A tyrosine on one strand of the target, the Bacillaceae UPF0738 protein AV649_00535, stands out in this site: both CDR1 and CDR3 of the starting nanobody gather around it. All structures and effects on binding here are computed estimates, not measured results.

Target sequence: MRKVIQFHKTSVENGVLILHTEQDDLLSGIQAAGQIIADSDRFAFVYLAENEEEYVYLYLEEPMWQDLKSALEKGMPVMARGTERTLELHQFQEELQYLVENIQGNGNYGDEMVAKVEAVFFH

Starting nanobody: QVQLQESGGGLVQPGSSLRLSCAASGFDLDDYLMHWVRQAPGKGPEWVSIITGEIGATNYATSVKGRFSISRDNPSKTLYLQMNSLRPEDSAVYYCARDSPGAKGYPRSGGYSYRGQGTQVTVSS

Structure prediction before any mutation:
Amino acid sequence: MRKVIQFHKTSVENGVLILHTEQDDLLSGIQAAGQIIADSDRFAFVYLAENEEEYVYLYLEEPMWQDLKSALEKGMPVMARGTERTLELHQFQEELQYLVENIQGNGNYGDEMVAKVEAVFFH
Amino acid sequence: QVQLQESGGGLVQPGSSLRLSCAASGFDLDDYLMHWVRQAPGKGPEWVSIITGEIGATNYATSVKGRFSISRDNPSKTLYLQMNSLRPEDSAVYYCARDSPGAKGYPRSGGYSYRGQGTQVTVSS
Repeated sequence: MRKVIQFHKTSVENGVLILHTEQDDLLSGIQAAGQIIADSDRFAFVYLAENEEEYVYLYLEEPMWQDLKSALEKGMPVMARGTERTLELHQFQEELQYLVENIQGNGNYGDEMVAKVEAVFFH
Repeated sequence: QVQLQESGGGLVQPGSSLRLSCAASGFDLDDYLMHWVRQAPGKGPEWVSIITGEIGATNYATSVKGRFSISRDNPSKTLYLQMNSLRPEDSAVYYCARDSPGAKGYPRSGGYSYRGQGTQVTVSS
């Protein structure tokens, strides 16, 4: 069974984008893996994290994409925060930029995913 | 034991299509990140594409954008790379590779736990 972290809100603190979660059990045991991939079926970007045994998928769903765009434009670090821990999502800007450029105009991701990404990140 | 065996390469003309297969044994395909990587003569390894385990999330190298598609069939334990609109610069040995949790590598860096022996793709007129 895959392990998923979802975020219920975002905020900007001292030039850092904070993604807030209540899933402290998953957050406390992982390291950021520095990769972002696309889940076209759920219209999400997925930041990869891991522990010694398995991957943990940090879901960056469509409602937060405008905040992600703003963070990308301003070069803001991005962090995942629970009640006990904050985890820096290193390589975030590089990986997100690479991914959205890969999706732009690319039917391999499906027409709806492409249209949604283009609407937010490219106009 | 973990084994990966690539097949489906060949000599084709520019503009042709090929579908590469990677037969996996010794593990469940949906538990791991799987990659295609290629290596042309005299060059280092070049990452091509990734597909994640159960969620099926993907990414592609910009050099193959819009032309290649990665997929998998979990019942047959087979990973695929559909390659369309082939160009001479796509000529390389293509490897499938398994990534493991805790391995230190990005999909574009080539730090994989296991890979097969490869299949040759040659695009030439």

Numbering runs sequentially along each chain, without an antibody scheme, which makes that tyrosine target Tyr55. The binder's CDR2 lies along the target strand running from Gln35 to Asp39, while its framework meets a helical region that includes target Tyr98 and Tyr109. Each variant is made from the best design so far, called the reference, which is initially the starting nanobody.

## Variant 1: Gly102Leu

The binder bearing Gly102Leu is predicted to underperform the reference. In CDR3, Gly102 makes a backbone hydrogen bond to target Glu50, but with leucine there is no dependable placement of the binder. Glycine allows backbone angles that other residues resist, and the loop may need that freedom.

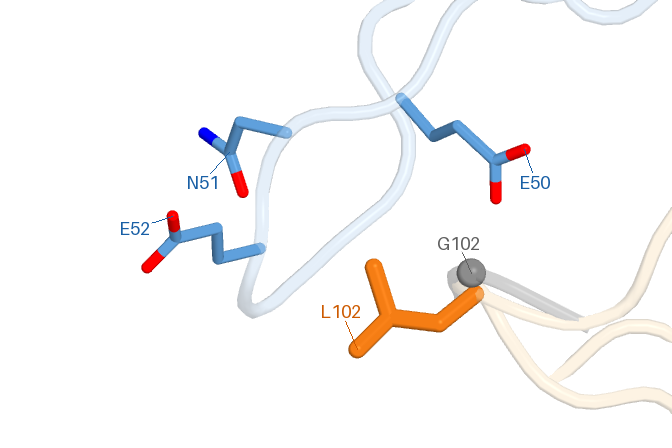
Gly102Leu beside target Glu50, Asn51 and Glu52, with the old side chain gray, the new one orange and the target's residues blue. Each close-up shows one of several predicted models, with close polar atoms joined by dashes; the discussion ignores those that don't recur across predictions.

## Variant 2: Ser100Asp and Pro101Arg

With Ser100Asp and Pro101Arg in place, predicted binding falls. In the reference CDR3, the Ser100 backbone hydrogen-bonds to target Tyr55, and Pro101 rests against target Glu53, Glu54 and Tyr55. Arginine might seem suited to those glutamates, yet the binding geometry becomes uncertain. Either mutation could be responsible.

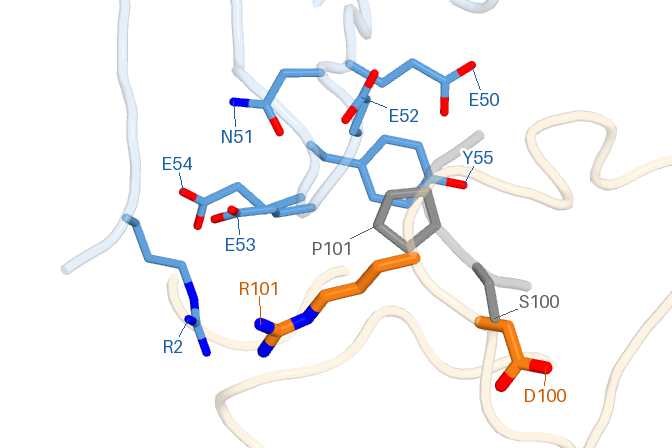
Ser100Asp and Pro101Arg with target Arg2 and the stretch from Glu50 to Tyr55.

## Variant 3: Pro101His

Relative to the reference, Pro101His is expected to bind worse. Proline's fit against target Glu53, Glu54 and Tyr55 gives way to an unresolved interface. Its ring restrains the backbone, so it may hold CDR3 in a shape that histidine cannot maintain.

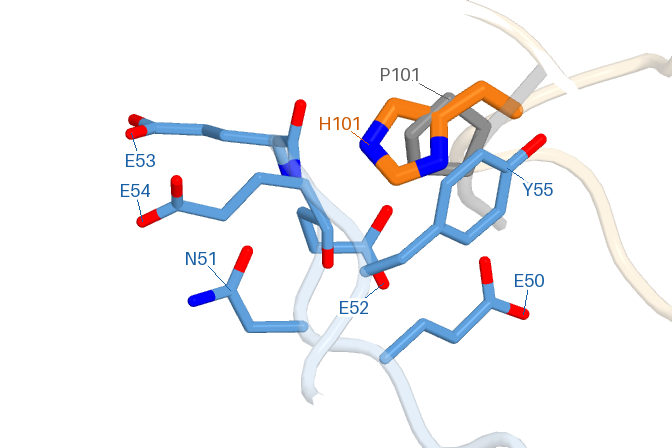
Pro101His alongside target Glu50 through Tyr55.

## Variant 4: Thr52Tyr

The Thr52Tyr variant is predicted to bind the target less avidly than the reference. Thr52 in CDR2 sits against target Ile37, whereas the tyrosine version cannot be placed reliably. A long, rigid aromatic side chain may be too much for the space over this strand.

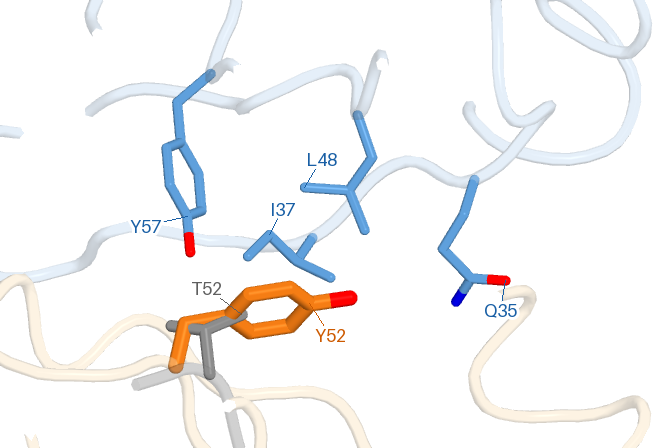
Thr52Tyr among target Gln35, Ile37, Leu48 and Tyr57.

## Variant 5: Ala57Lys and Gly102Asp

Ala57Lys with Gly102Asp versus the reference: the variant binds more weakly in the prediction. Ala57 in CDR2 lies against target Ile37 and Asp39, and the binder's Gly102 bonds to target Glu50. No trustworthy arrangement emerges afterward. Lysine could crowd the strand, or aspartate could repel the glutamate, but the effects are not separated.

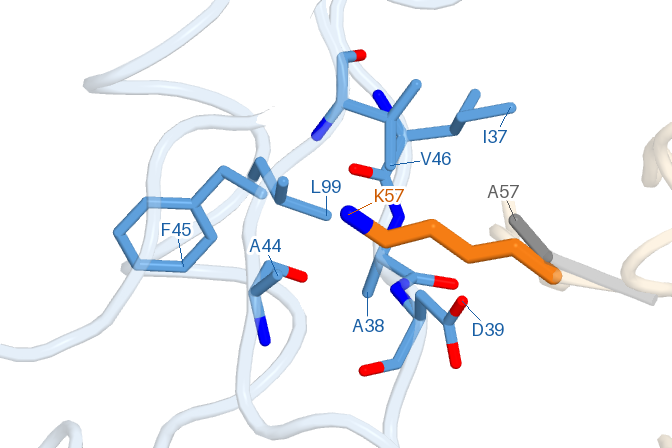
Ala57Lys near target Ile37, Asp39 and Val46, with the variant laid onto the reference pose.

## Variant 6: Ile55Val

For Ile55Val, the computed standing is below the reference. Ile55 in CDR2 touches target Arg2 and Tyr57, and shortening it leaves the binder's position in doubt. Valine keeps the branched shape but has one carbon fewer, which suggests that reach matters here.

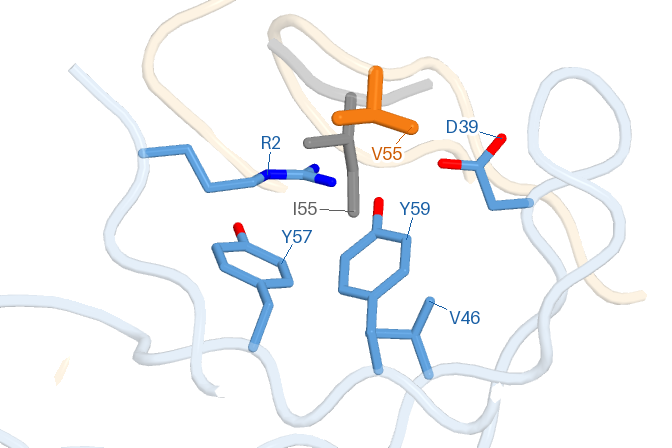
Ile55Val with target Arg2, Asp39, Val46, Tyr57 and Tyr59.

## Variant 7: Ala57Leu and Ser100Phe

The binder bearing Ala57Leu and Ser100Phe is modelled as underperforming the reference. Both mutations enlarge small residues, one against target Ile37 and Asp39, the other beside target Tyr55. The resulting complex is too uncertain to read. Excess bulk is plausible at either position.

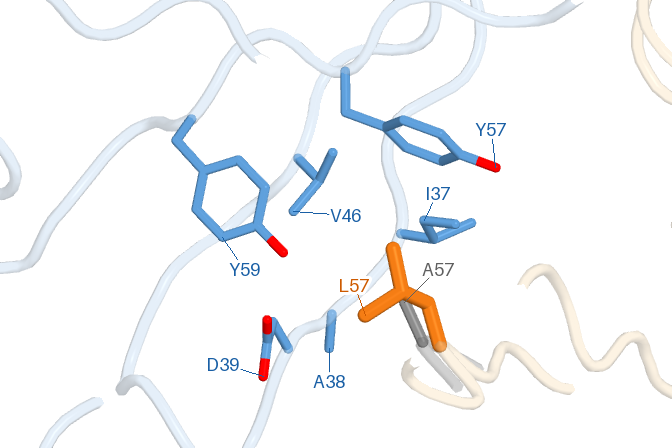
Ala57Leu near target Ile37, Ala38, Asp39 and Val46.

## Variant 8: Asp99Asn

With Asp99Asn in place, predicted binding stays about level. This CDR3 residue hydrogen-bonds to target Tyr55 through its backbone both before and after, so its charge appears dispensable. Binder Ile55 also picks up a contact with target Tyr59, without evident benefit. The mutation is not carried forward.

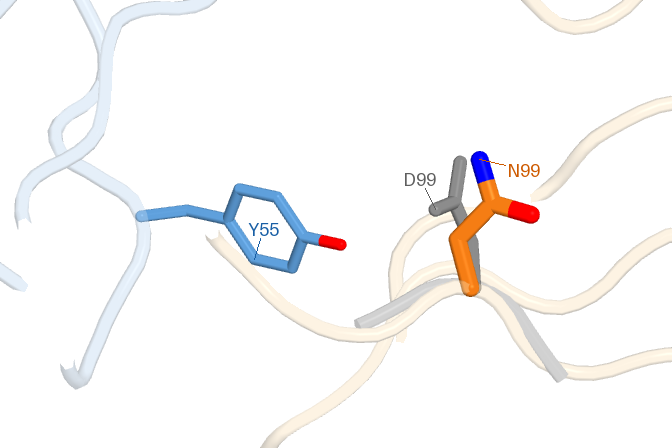
Asp99Asn beside target Tyr55.

## Variant 9: Ser100Leu

Relative to the reference, Ser100Leu is expected to bind worse. Serine's backbone bond to target Tyr55 could in principle survive the swap, but the variant finds no convincing orientation. A small polar side chain may help the loop present its backbone to the tyrosine.

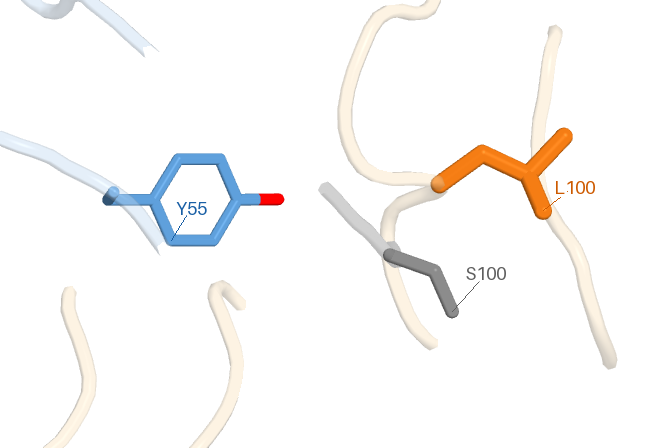
Ser100Leu next to target Tyr55.

## Variant 10: Ala57Ser

The Ala57Ser variant is predicted to bind less avidly than the reference. Alanine's methyl group nestles against target Ile37 and Asp39, and adding just a hydroxyl makes the placement unreliable. The cost may come from partly burying a polar group against the isoleucine.

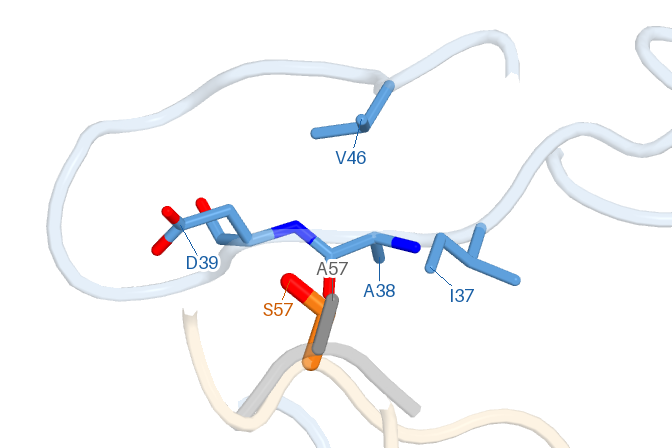
Ala57Ser, overlaid on the reference pose, with target Ile37, Ala38, Asp39 and Val46.

## Variant 11: Leu33Tyr and Ile50Leu

Leu33Tyr with Ile50Leu versus the reference: modelled binding is weaker. Leu33 in CDR1 leans on target Tyr55, while Ile50 in CDR2 only grazes target Gln35 and Ile37. The new contacts cannot be assigned with confidence. Crowding at the target tyrosine is one possibility, though neither mutation is tested alone.

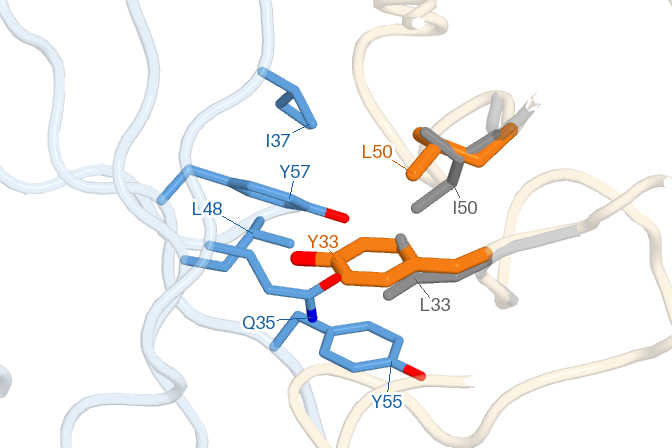
Leu33Tyr and Ile50Leu, overlaid on the reference pose, near target Gln35, Ile37 and Tyr55.

## Variant 12: Ser100Val and Arg108Met

For the pair Ser100Val and Arg108Met, the predicted standing is below the reference. Arg108 in CDR3 forms a salt bridge with target Glu95 and lies against target Tyr98. Methionine cannot supply that charge, and valine adds branching beside the backbone bond to target Tyr55. The variant has no clear binding mode, and either change may contribute.

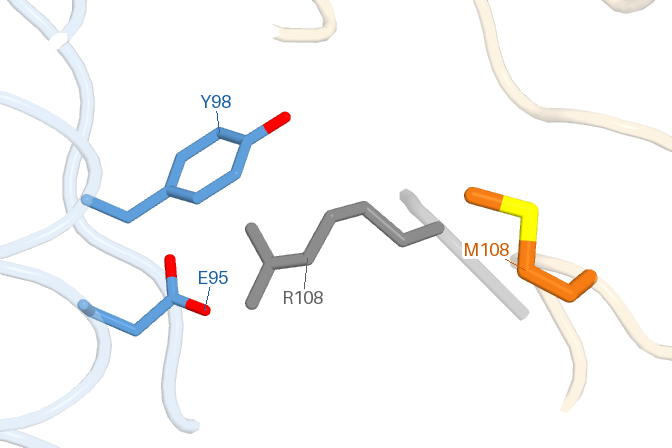
Arg108Met, overlaid on the reference pose, with target Glu95 and Tyr98.

## Variant 13: Ser100Phe

The binder bearing Ser100Phe is predicted to underperform the reference. The interface, including the backbone bond to target Tyr55, again becomes uncertain. Phenylalanine and leucine each hurt on their own here, suggesting that bulky hydrophobic groups disturb the loop. This mutation could also account for variant 7, leaving the effect of Ala57Leu unknown.

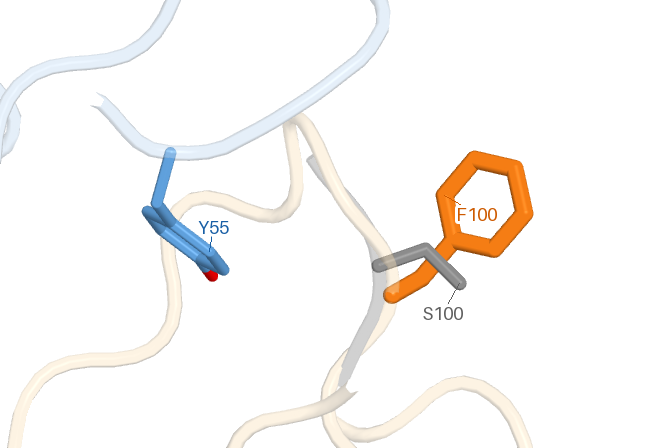
Ser100Phe beside target Tyr55.

## Variant 14: Asp31Glu

With Asp31Glu in place, computed binding falls. Asp31 in CDR1 hardly reaches target Tyr55, yet lengthening it while keeping its charge leaves the binder without a dependable position. The contacts do not explain this result.

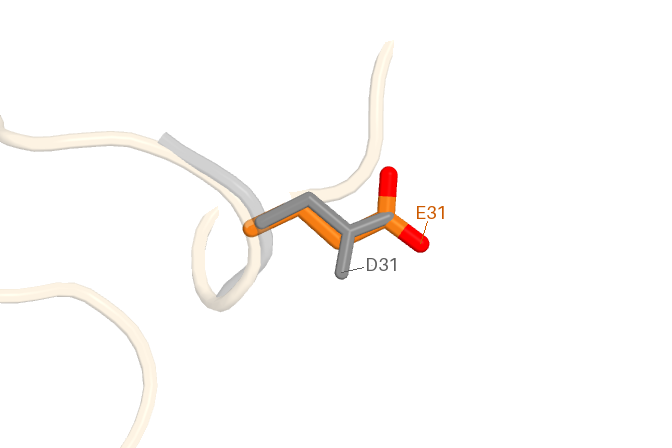
Asp31Glu, with no target residue close enough to be drawn.

## Variant 15: Thr58Lys and Pro107Thr

Relative to the reference, Thr58Lys with Pro107Thr is predicted to bind far better. In CDR2, Lys58 keeps threonine's backbone-to-backbone hydrogen bond with target Ala38. In CDR3, Pro107 rests on target Gln35, whereas Thr107 has no lasting contact. Elsewhere, binder Ile55 gains a contact with target Tyr59, and the backbone of framework Tyr60 gains a hydrogen bond to target Tyr109.

Since the new contacts lie away from the mutated residues, the binder may be seating itself a little differently. Neither mutation can take the credit alone. Both are carried forward in the new reference.

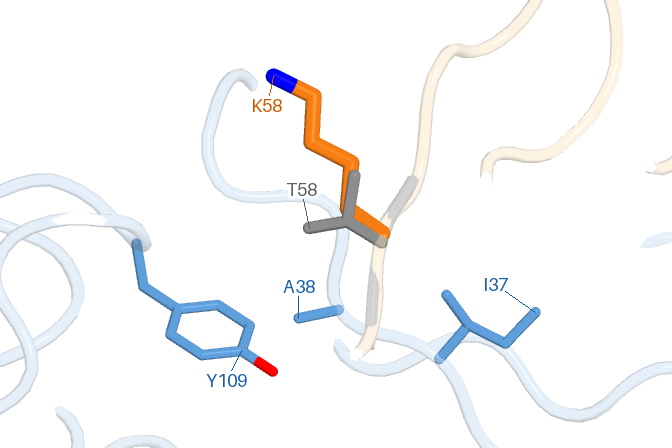
Thr58Lys with target Ile37, Ala38 and Tyr109.

## Variant 16: Thr52Ile

The Thr52Ile variant is predicted to bind far more avidly than the reference. In that reference, Thr52 only brushes target Ile37 and Tyr57, while isoleucine settles against both. It keeps threonine's branching, drops the hydroxyl and extends the hydrocarbon, which probably suits this hydrophobic patch without tyrosine's bulk. Binder Ile55 loses its contact with target Tyr59, so that contact seems unnecessary. This variant becomes the reference.

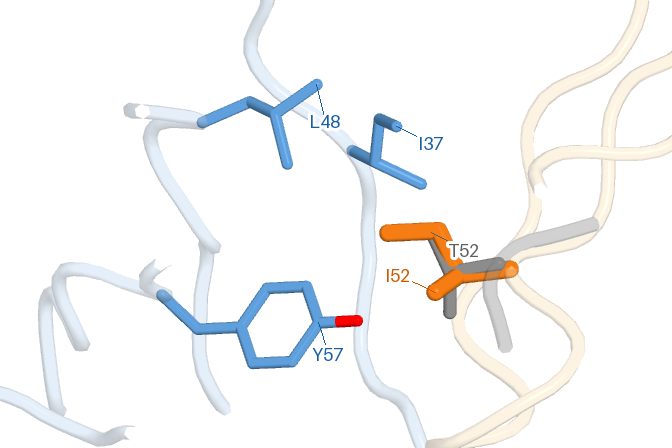
Thr52Ile among target Ile37, Leu48 and Tyr57.

## Variant 17: Ile55Val

Ile55Val versus the current reference: the variant is computed to bind more weakly. This time the contacts can be read. Ile55 spans target Arg2, Val46 and Tyr57, but valine retains only the arginine. Together with variant 6, this suggests that isoleucine's extra carbon is needed to reach the hydrophobic strand surface. The reference keeps Ile55.

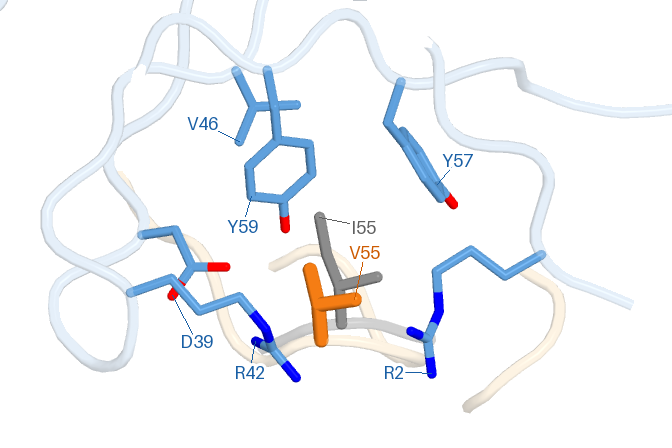
Ile55Val near target Arg2, Arg42, Val46 and Tyr57.

## Variant 18: Tyr106Pro

For Tyr106Pro, the predicted standing roughly matches the reference. Tyr106 in CDR3 lies against target Gln35, while proline makes no persistent contact. Either that contact contributes little, or a stiffer loop offsets its loss. The mutation is not kept.

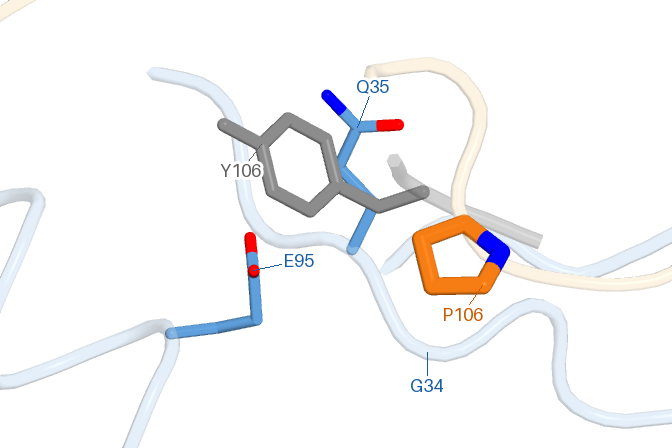
Tyr106Pro with target Gly34, Gln35 and Glu95.

## What the predictions favor

The best design overall is variant 16, which carries Thr52Ile, Thr58Lys and Pro107Thr. It is predicted to bind far better than the start, with a confidently modelled interface.

Final sequence: QVQLQESGGGLVQPGSSLRLSCAASGFDLDDYLMHWVRQAPGKGPEWVSIIIGEIGAKNYATSVKGRFSISRDNPSKTLYLQMNSLRPEDSAVYYCARDSPGAKGYTRSGGYSYRGQGTQVTVSS

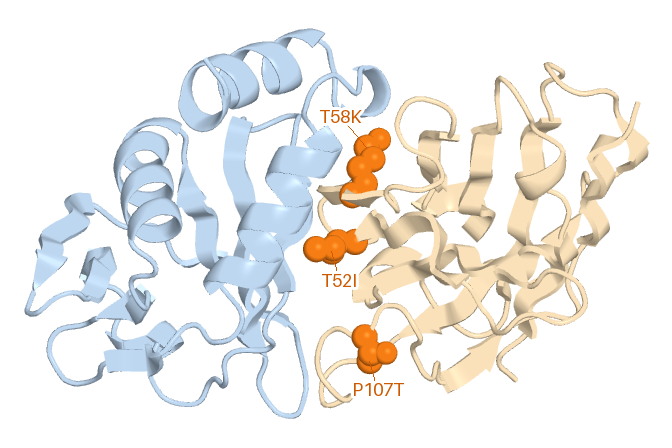
The whole final complex, with the target pale blue, the binder pale orange and the side chains that differ from the start as orange spheres.

The predictions favor closely fitted aliphatic side chains in CDR2, covering target Ile37, Val46 and Tyr57. That means isoleucine at binder positions 52 and 55 and alanine at 57. Hydrogen bonds border this patch: binder Glu54 engages target Arg2 and Tyr57, while the Lys58 backbone and Asn59 of the binder engage the target backbone around Ala38. Binder Lys58 and Thr107 are supported only as a pair.

Around target Tyr55 and Glu50, the favored binder keeps Leu33 and a compact CDR3 segment of small Ser100, rigid Pro101 and flexible Gly102. On the helical side, it retains a positive Arg108 opposite target Glu95. Framework Trp47, Tyr60, Thr62, Lys65 and Phe68 meet the target between Tyr98 and Tyr109, although no variant tests them.

In the binder, the predictions argue against tyrosine at 52, the shorter valine at 55, polar serine at 57, bulky hydrophobic residues at 100, histidine at 101, leucine at 102 and glutamate at 31. They favor filling the target's hydrophobic strand surface with side chains of just enough reach, while preserving the loop shapes that present backbone hydrogen bonds.